# Nanobody substitutions against a bacterial amidohydrolase family protein

A lysine on a surface loop marks this site on an amidohydrolase family protein from Dethiosulfatibacter aminovorans. Beside it lie strands bearing valines and a tyrosine, and a patch of acidic and polar side chains. All structures here are computed, and the effect of each substitution is deduced from a prediction of the interface, not from an experiment.

Target sequence: MDASIIFINGNIVTMDNGMIAEALAVENERILYVGDNSQAMKYLSVDTCVVNLKGKTITPVYNRTNPLGFIDDILREAAESNKDNRIYELLESMTLKASRDKKTGMIREGYLADIVVLDSNPLVLSFEMLESINLESVYIDGSLVYEATKREI

Starting nanobody: QVQLQESGGGLVQAGGSLRLSCAVSGSSFSDLDMDWYRQAPGKQRELVASLFSSGKANYADSVKGRFTITRDNAKNTVYLQMNSLKPEDTAVYYCHADEGTIVRRADDFGYWGQGTQVTVSS

This is the structural model for those sequences.
């Protein structure tokens, strides 16, 4: 079993029973492994792309039709619910809605590799700080569909 | 080919400061993500600080508030300012560069300097 892409040294917010992992391996369109760096790297092959996250955060994509809307989705979830909700509780609510198909909305082995790479961890920020987070990349079905420009920072 | 040369290491008393420099040649410096790693004797190499080409920085928890990573694109140089040094900061410090977090071949783990020793005495 060889990964097509391996992400390491990250904060992988799986939304799967509260698990926070450091690494994620993808085989084509599906999540192959989620866990620690050393185990993920066992799926390395000559064709594998390795992404060193350097402490960046990965979350699931919650809306495949608008995957760039991660922050807006949190804000909308907050507006539709009690404003006292913590960010993790908002993500849990979004996860419940998204994961009904048992294929998306979580980072879990066998699920579609629909992920967002963020430059900051939303779970350690105040709600007011959410708009300071930059989406750096988005993958759908294990394929890169968005990459932020490196200019103008 | 990118080449990295560290300087600025040395012996310093606890509570003191050092600034490490890493001169970069052979590529488009502004497109590189720049990192500092360290390795203490008998331990695994660990990431200390990253400065992405976007300008955003990340730090290991053990150094947050004490270390600052910066770059000078005109001099093709990245710096690590280390303040309030502790004996546990004693390590060889390595400059590292890569072309970002976006898709790399498995055998392309970026570019490494040779390292500079930092020793913090009590």
């Amino acid at each position: 079993m060889d990964a097509s892409i391996i992400f390491i040294n990250g904060n992988i917010v799986t939304m799967d029973n509260g698990m926070i992992a450091e690494a994620l391996a993808v085989e084509n369109e599906r999540i192959l492994y989620v866990g620690d760096n050393s185990q993920a790297m066992k799926y390395l092959s000559v064709d594998t792309c390795v992404v060193n996250l350097k402490g960046k955060t990965i979350t699931p994509v919650y809306n495949r039709t608008n995957p760039l809307g991660f922050i807006d989705d949190i804000l909308r979830e907050a507006a539709e619910s009690n404003k006292d909700n913590r960010i993790y509780e908002l993500l849990e609510s979004m996860t419940l809605k998204a994961s009904r198909d048992k294929k998306t909305g979580m980072i879990r082995e066998g699920y579609l590799a629909d992920i967002v790479v963020l430059d900051s961890n939303p779970l350690v920020l105040s709600f007011e700080m959410l708009e300071s987070i930059n989406l750096e990349s988005v993958y759908i079905d294990g394929s890169l569909v968005y990459e932020a420009t490196k200019r103008e920072i | 080919q990118v080449q990295l040369q560290e300087s600025g290491g040395g012996l310093v008393q606890a509570g003191g400061s050092l600034r490490l420099s890493c001169a970069v040649s052979g590529s488009s410096f502004s497109d590189l993500d720049m990192d500092w790693y360290r390795q203490a004797p008998g331990k695994q190499r660990e990431l200390v600080a990253s400065l992405f080409s976007s300008g955003k920085a990340n730090y290991a928890d053990s150094v947050k508030g004490r270390f600052t990573i910066t770059r000078d694109n005109a001099k093709n140089t990245v710096y690590l300012q280390m303040n309030s040094l502790k004996p546990e900061d004693t390590a060889v410090y390595y400059c590292h560069a890569d072309e970002g977090t976006i898709v790399r071949r498995a055998d392309d783990f970026g570019y490494w300097g040779q390292g500079t020793q930092v020793t913090v005495s009590s």

Residues are numbered sequentially along each chain, without an antibody numbering scheme. In the starting model, the binder's D35 and D98 form salt bridges with that lysine, target K54, while its L47, S50 and F52 pack against it. The binder's CDR2 loop reaches target D119 and S120, and CDR3 runs alongside target V50. Each round alters the incumbent, the best design so far, and is judged against it. All substitutions are in the binder.

## Round 1: A106F

A106 in CDR3 rests against target L44. Phenylalanine here is predicted to leave binding about the same, so the starting design remains the incumbent. The ring touches target V50 as well as L44, but the added hydrophobic contact brings no evident benefit.

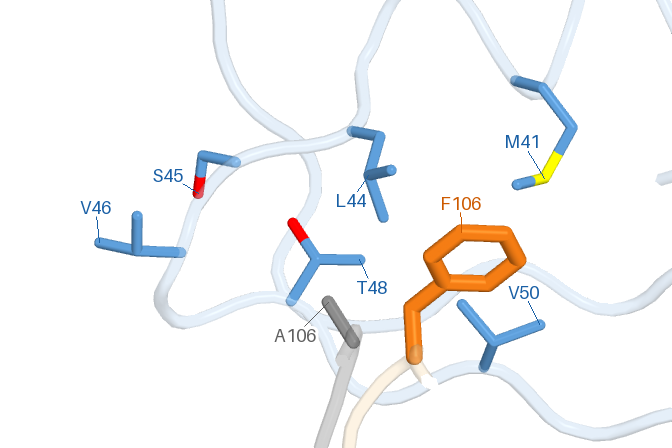
Close-up of A106F near target L44, T48 and V50, with the old side chain in gray, the new one in orange and target residues in blue. Each close-up shows one of several predicted models, with close polar atoms joined by dashes; the discussion ignores those that don't recur across predictions.

## Round 2: T101S

T101 in CDR3 only grazes target V51, N52, K56 and E136. Removing its methyl group has no clear effect on predicted stability, and the change is not kept. Serine makes no lasting contact, which suggests that this position contributes little in the starting pose.

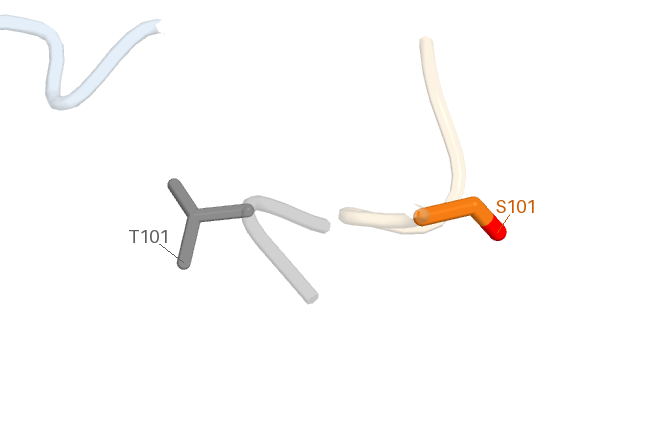
Close-up of T101S, with the earlier binder superimposed on the new pose and no target residue near enough to draw.

## Round 3: S54D+N58Q

In CDR2, S54 brushes target K150, and N58 hydrogen-bonds to the backbone of target K54. Together the substitutions are predicted to diminish binding, and both are dropped. The variant cannot be placed reliably on the target. A longer amide might miss the backbone, or the new charge might be unwelcome, but the effects cannot be separated.

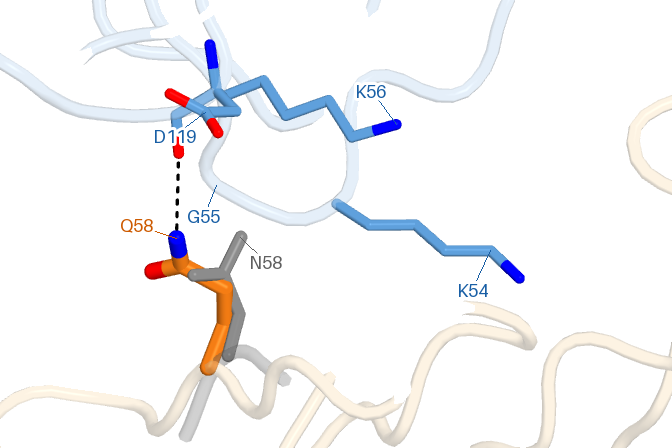
Close-up of N58Q with target K54, G55, K56 and D119.

## Round 4: D35F+A106P

D35 in CDR1 packs against target K54 and pairs with its charge, while A106 contacts target L44. This combination is predicted to destabilize the complex and is discarded. No dependable pose emerges. Phenylalanine cannot form the salt bridge, and proline restricts the CDR3 backbone, so either could be responsible.

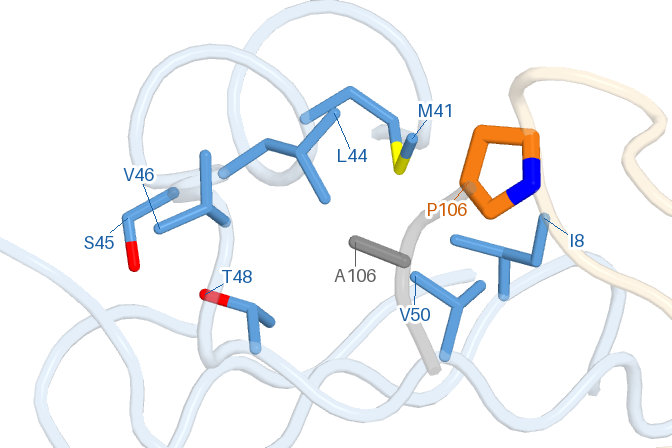
Close-up of A106P, superimposed on the earlier design's pose, near target L44, T48 and V50.

## Round 5: R105S

R105 in CDR3 makes only glancing contact with target T48. With serine, predicted binding is essentially unchanged, and the incumbent stands. Serine also skims T48. Elsewhere, binder S54 gains a hydrogen bond to target D119, while binder S50 stops packing on target K54. The arginine's charge appears dispensable.

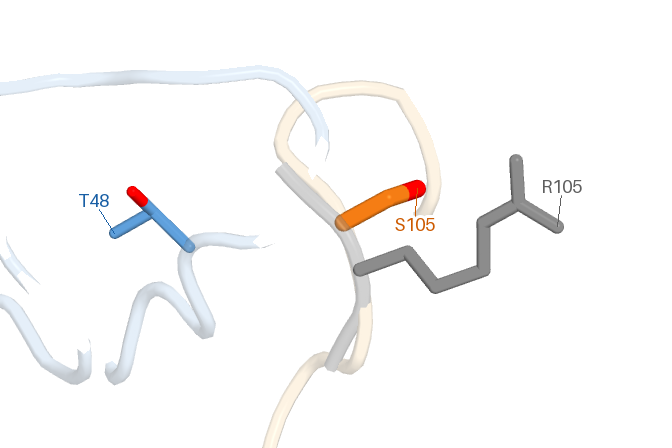
Close-up of R105S beside target T48.

## Round 6: R105A

Alanine now replaces the same arginine at the edge of target T48. The complex is predicted to be about as stable as before, so R105 stays. Alanine lightly touches target T48, C49 and V50. As with serine, shortening the side chain seems neither to cost nor to gain much.

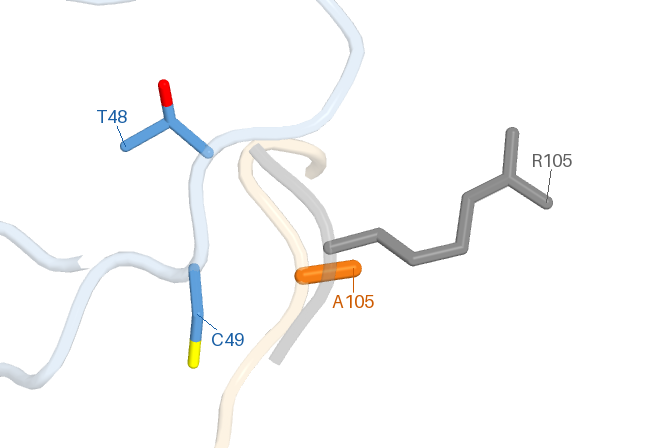
Close-up of R105A with target T48 and C49.

## Round 7: D98R

D98 in CDR3 forms a salt bridge with target K54. Reversing its charge is predicted to diminish binding, and the aspartate is retained. The variant's pose is uncertain, but the likely cause is simple: a long, positive side chain now occupies a place suited to the lysine's negative partner.

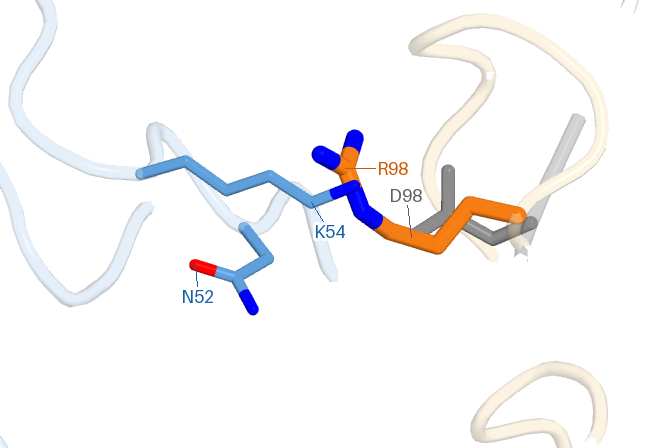
Close-up of D98R, superimposed on the earlier design's pose, with target N52 and K54.

## Round 8: A106L

Leucine takes the place of the alanine that leans on target L44. Predicted binding holds level, and the substitution is set aside. Like phenylalanine, leucine reaches both L44 and V50 of the target. In this pose there seems to be room for a larger group but little reward for it.

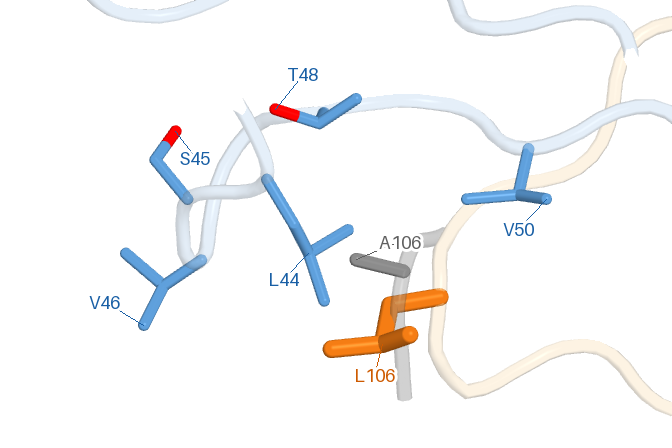
Close-up of A106L near target L44, T48 and V50.

## Round 9: R105P

Proline replaces R105, whose only contact is its slight one with target T48. This substitution is predicted to boost binding greatly, and the variant becomes the incumbent.

Proline itself still only grazes T48, and the new contacts arise elsewhere. Binder V103 packs on target V51, binder T101 packs on target L53, and binder D31 forms a backbone hydrogen bond with target K150. Since serine and alanine were neutral, removing the arginine is not enough to explain the gain. More probably, the proline ring holds CDR3 in a shape that fits the target's strands.

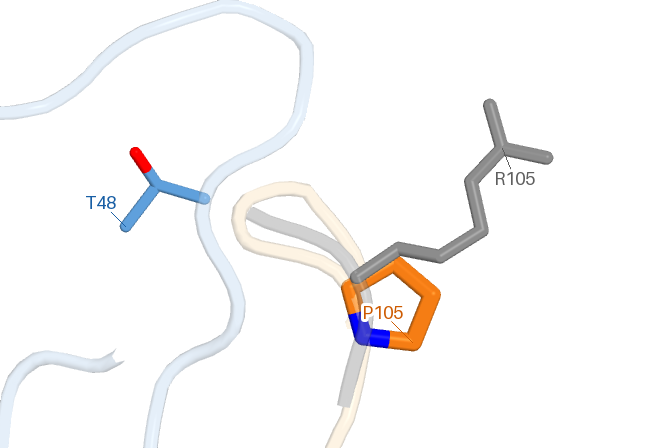
Close-up of R105P beside target T48.

## Round 10: A106I

In the new incumbent, A106 packs on target L44 and makes a backbone-to-backbone hydrogen bond with target T48. Isoleucine is predicted to destabilize the complex severely and is rejected.

The new residue has no stable contact. Binder T101 also loses its packing on target L53 and its hydrogen bond to target K56, and binder D31 loses its bond to target K150. Isoleucine branches close to the backbone and may distort the loop next to P105. Phenylalanine and leucine were tolerated before that proline was present, so the cause could be branching or a newly tighter fit.

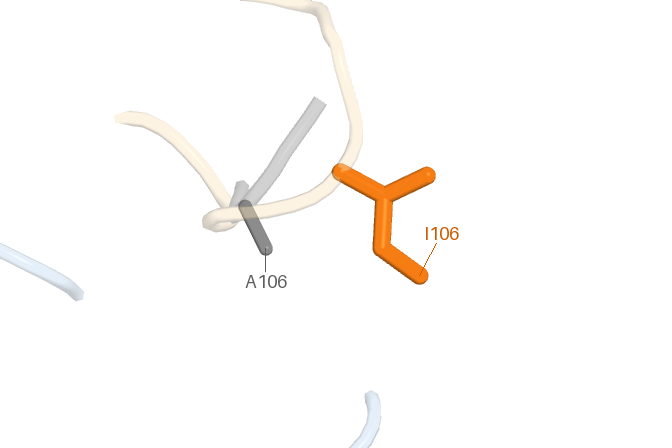
Close-up of A106I, with the earlier binder superimposed on the new pose and no target residue near enough to draw.

## Round 11: K56R

The binder's K56, in CDR2, packs on target D119 and hydrogen-bonds to that residue's backbone and to target S120. Arginine preserves the charge, yet it is predicted to diminish binding, so lysine stays. Those local contacts all survive, while binder T101 loses its packing on target L53 and K56. The bulkier group may shift the binder slightly, but its own contacts do not explain the result.

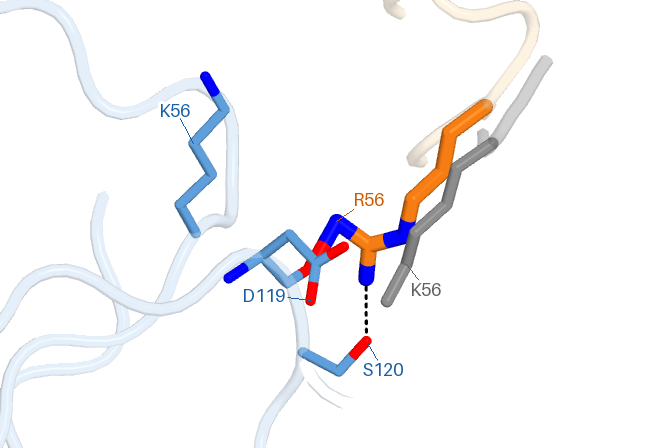
Close-up of binder K56R with target K56, D119 and S120.

## Round 12: V103P

V103 in CDR3 lies against target C49, V51 and Y139. Proline here is predicted to stabilize the complex, and it joins P105 in a new incumbent.

The ring covers the same hydrophobic patch, perhaps while stiffening the loop further. Binder D33 gains a salt bridge to target K56, and binder S54 hydrogen-bonds to target D119 and packs on N134. In exchange, the hydrogen bonds from binder D31 to target K150 and from binder Y37 to target N52 disappear, as does the packing of binder T101 on target L53.

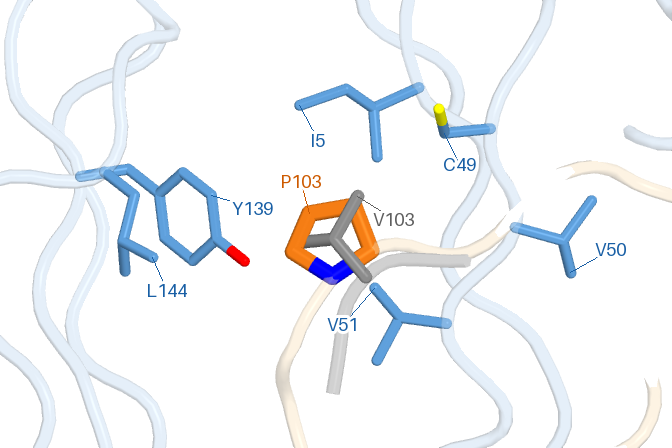
Close-up of V103P with target I5, C49, V51 and Y139.

## Round 13: E99R+P103V

E99 in CDR3 has no persistent contact with the target, whereas P103 packs on target C49, V51 and Y139. A large drop in binding is predicted for this pair, and neither substitution is carried forward.

R99 comes just within reach of target K150, and V103 only skims target C49 and V50. Binder T101 loses target V117 and S137, and binder I102 loses target E147. Valine packed well at position 103 before round 12, so the arginine probably adds to the damage, possibly by bringing positive charge toward K150.

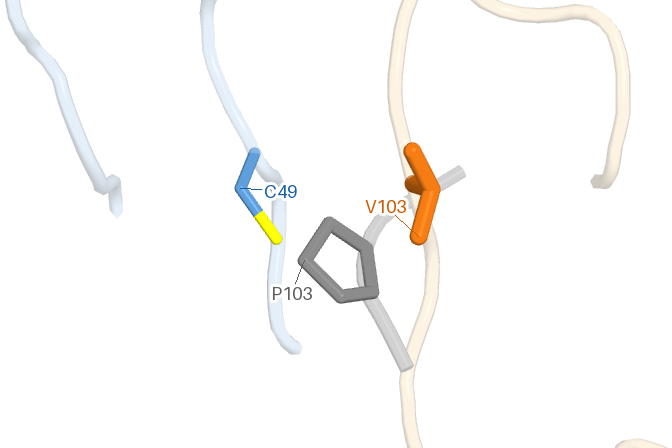
Close-up of P103V near target C49, with the earlier binder superimposed on the new pose.

## Round 14: R104I

R104 in CDR3 hydrogen-bonds to target V50, backbone to backbone. Isoleucine is predicted to destabilize the complex, and the incumbent is unchanged. The bond persists, and binder P103 even gains contact with target I5, so the contacts leave this loss unexplained.

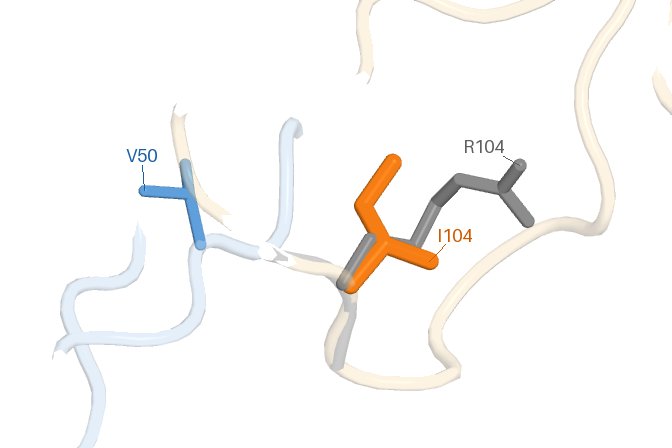
Close-up of R104I beside target V50.

## Round 15: S50A

S50 in CDR2 now has only marginal contact with target K54. Alanine makes no appreciable difference to predicted binding and is not adopted. It stays at the fringe of the lysine, while binder Y37 regains its hydrogen bond to target N52 and binder F52 packs on target D119. The serine hydroxyl seems unnecessary.

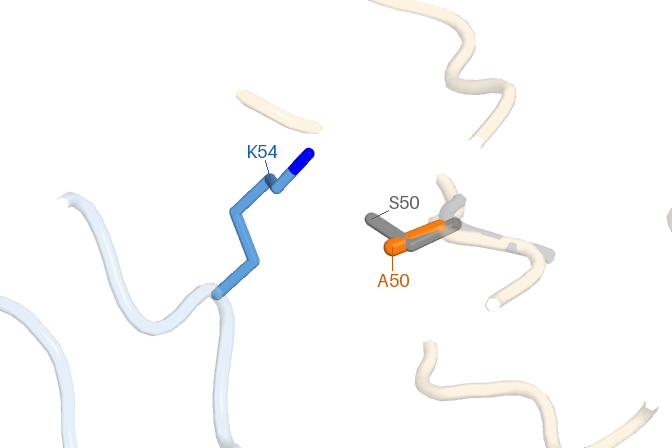
Close-up of S50A beside target K54.

## Round 16: S28L

S28 in CDR1 has no regular contact with the target. Predicted stability is much the same with leucine, so serine remains. The longer side chain just reaches target R151, a charged neighbor that probably offers it little hydrophobic surface.

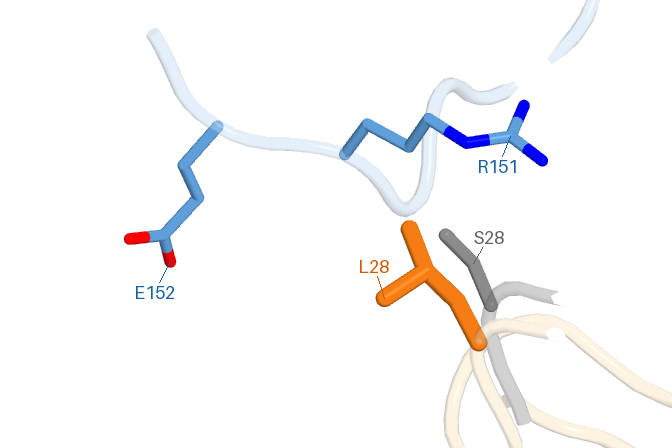
Close-up of S28L near target R151 and E152.

## Round 17: S54D+D98S

Binder S54 hydrogen-bonds to target D119 and packs on N134, while binder D98 pairs with target K54. The double substitution is predicted to diminish binding sharply and is discarded.

D54 brings negative charge close to target D119 and E136, and S98 offers the lysine only a hydrogen bond. Binder D33 loses its salt bridge to target K56, binder K56 its bond to target S120, and binder T101 its packing on target V117. New hydrogen bonds from binder Y37 to target N52 and binder T101 to target K56 evidently do not compensate. Both changes look electrostatically unfavorable, though neither is tested alone.

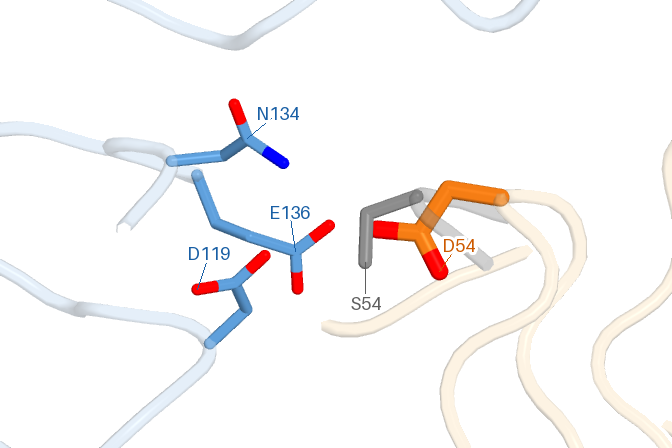
Close-up of S54D with target D119, N134 and E136.

## Round 18: D31H+T101S

D31 in CDR1 brushes target K150. T101 packs on target V51, K56 and V117, hydrogen-bonds to S137, and makes a backbone hydrogen bond with Y139. This pair is predicted to boost binding, and both substitutions are kept.

H31 remains peripheral to K150. S101 gives up the packing on V51 and K56 but retains the rest. Binder D33 now packs and forms a salt bridge with target K54, while binder F52 trades that lysine for target D119. The smaller serine may let the loops settle differently. However, T101S alone was neutral in the starting design, and credit cannot be assigned to either change.

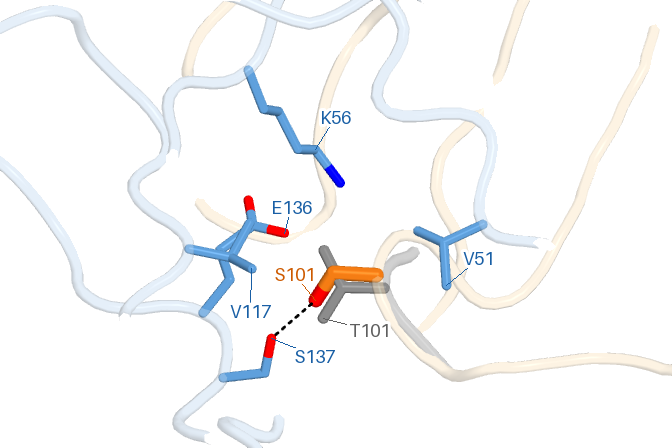
Close-up of T101S with target V51, K56, V117, E136 and S137.

## The resulting design

The best design carries D31H+T101S+V103P+R105P. It is predicted to bind far more strongly than the starting nanobody, and its interface is modelled with confidence.

Final sequence: QVQLQESGGGLVQAGGSLRLSCAVSGSSFSHLDMDWYRQAPGKQRELVASLFSSGKANYADSVKGRFTITRDNAKNTVYLQMNSLKPEDTAVYYCHADEGSIPRPADDFGYWGQGTQVTVSS

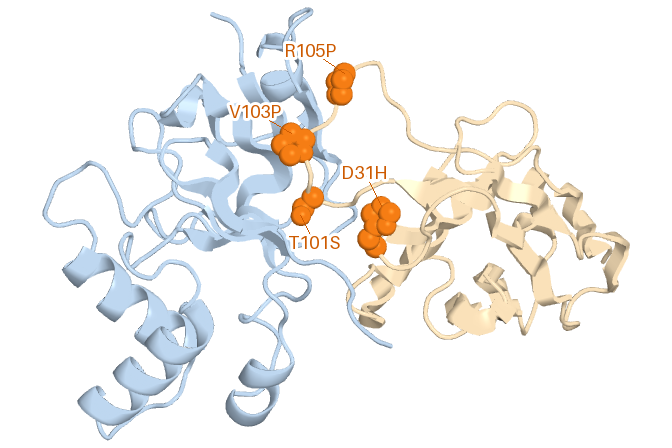
The whole final complex, with the target in pale blue, the binder in pale orange and side chains that differ from the start as orange spheres.

## What this target wants from a binder

The predictions favor acidic side chains around target K54, supplied by binder D33, D35 and D98, with D33 also reaching target K56. Binder L47 packs against K54, and N58 bonds to its backbone. Near target D119, the models favor a neutral hydroxyl at binder position 54 and lysine over arginine at 56, with F52 providing packing.

In CDR3, backbone shape appears to matter more than added bulk. Proline is favored at 105, and also at 103, where it covers target I5, C49, V51 and Y139. A small hydroxyl side chain at 101 bonds to target S137, and binder I102 packs on target E147. Binder R104 pairs with the backbone of target V50, and alanine at 106 suffices against target L44.

The predictions argue against positive charge at binder position 98 and isoleucine at 104 or 106. Aspartate at 54, arginine at 99 and loss of the acid at 35 also look unfavorable, although each appears only alongside another substitution.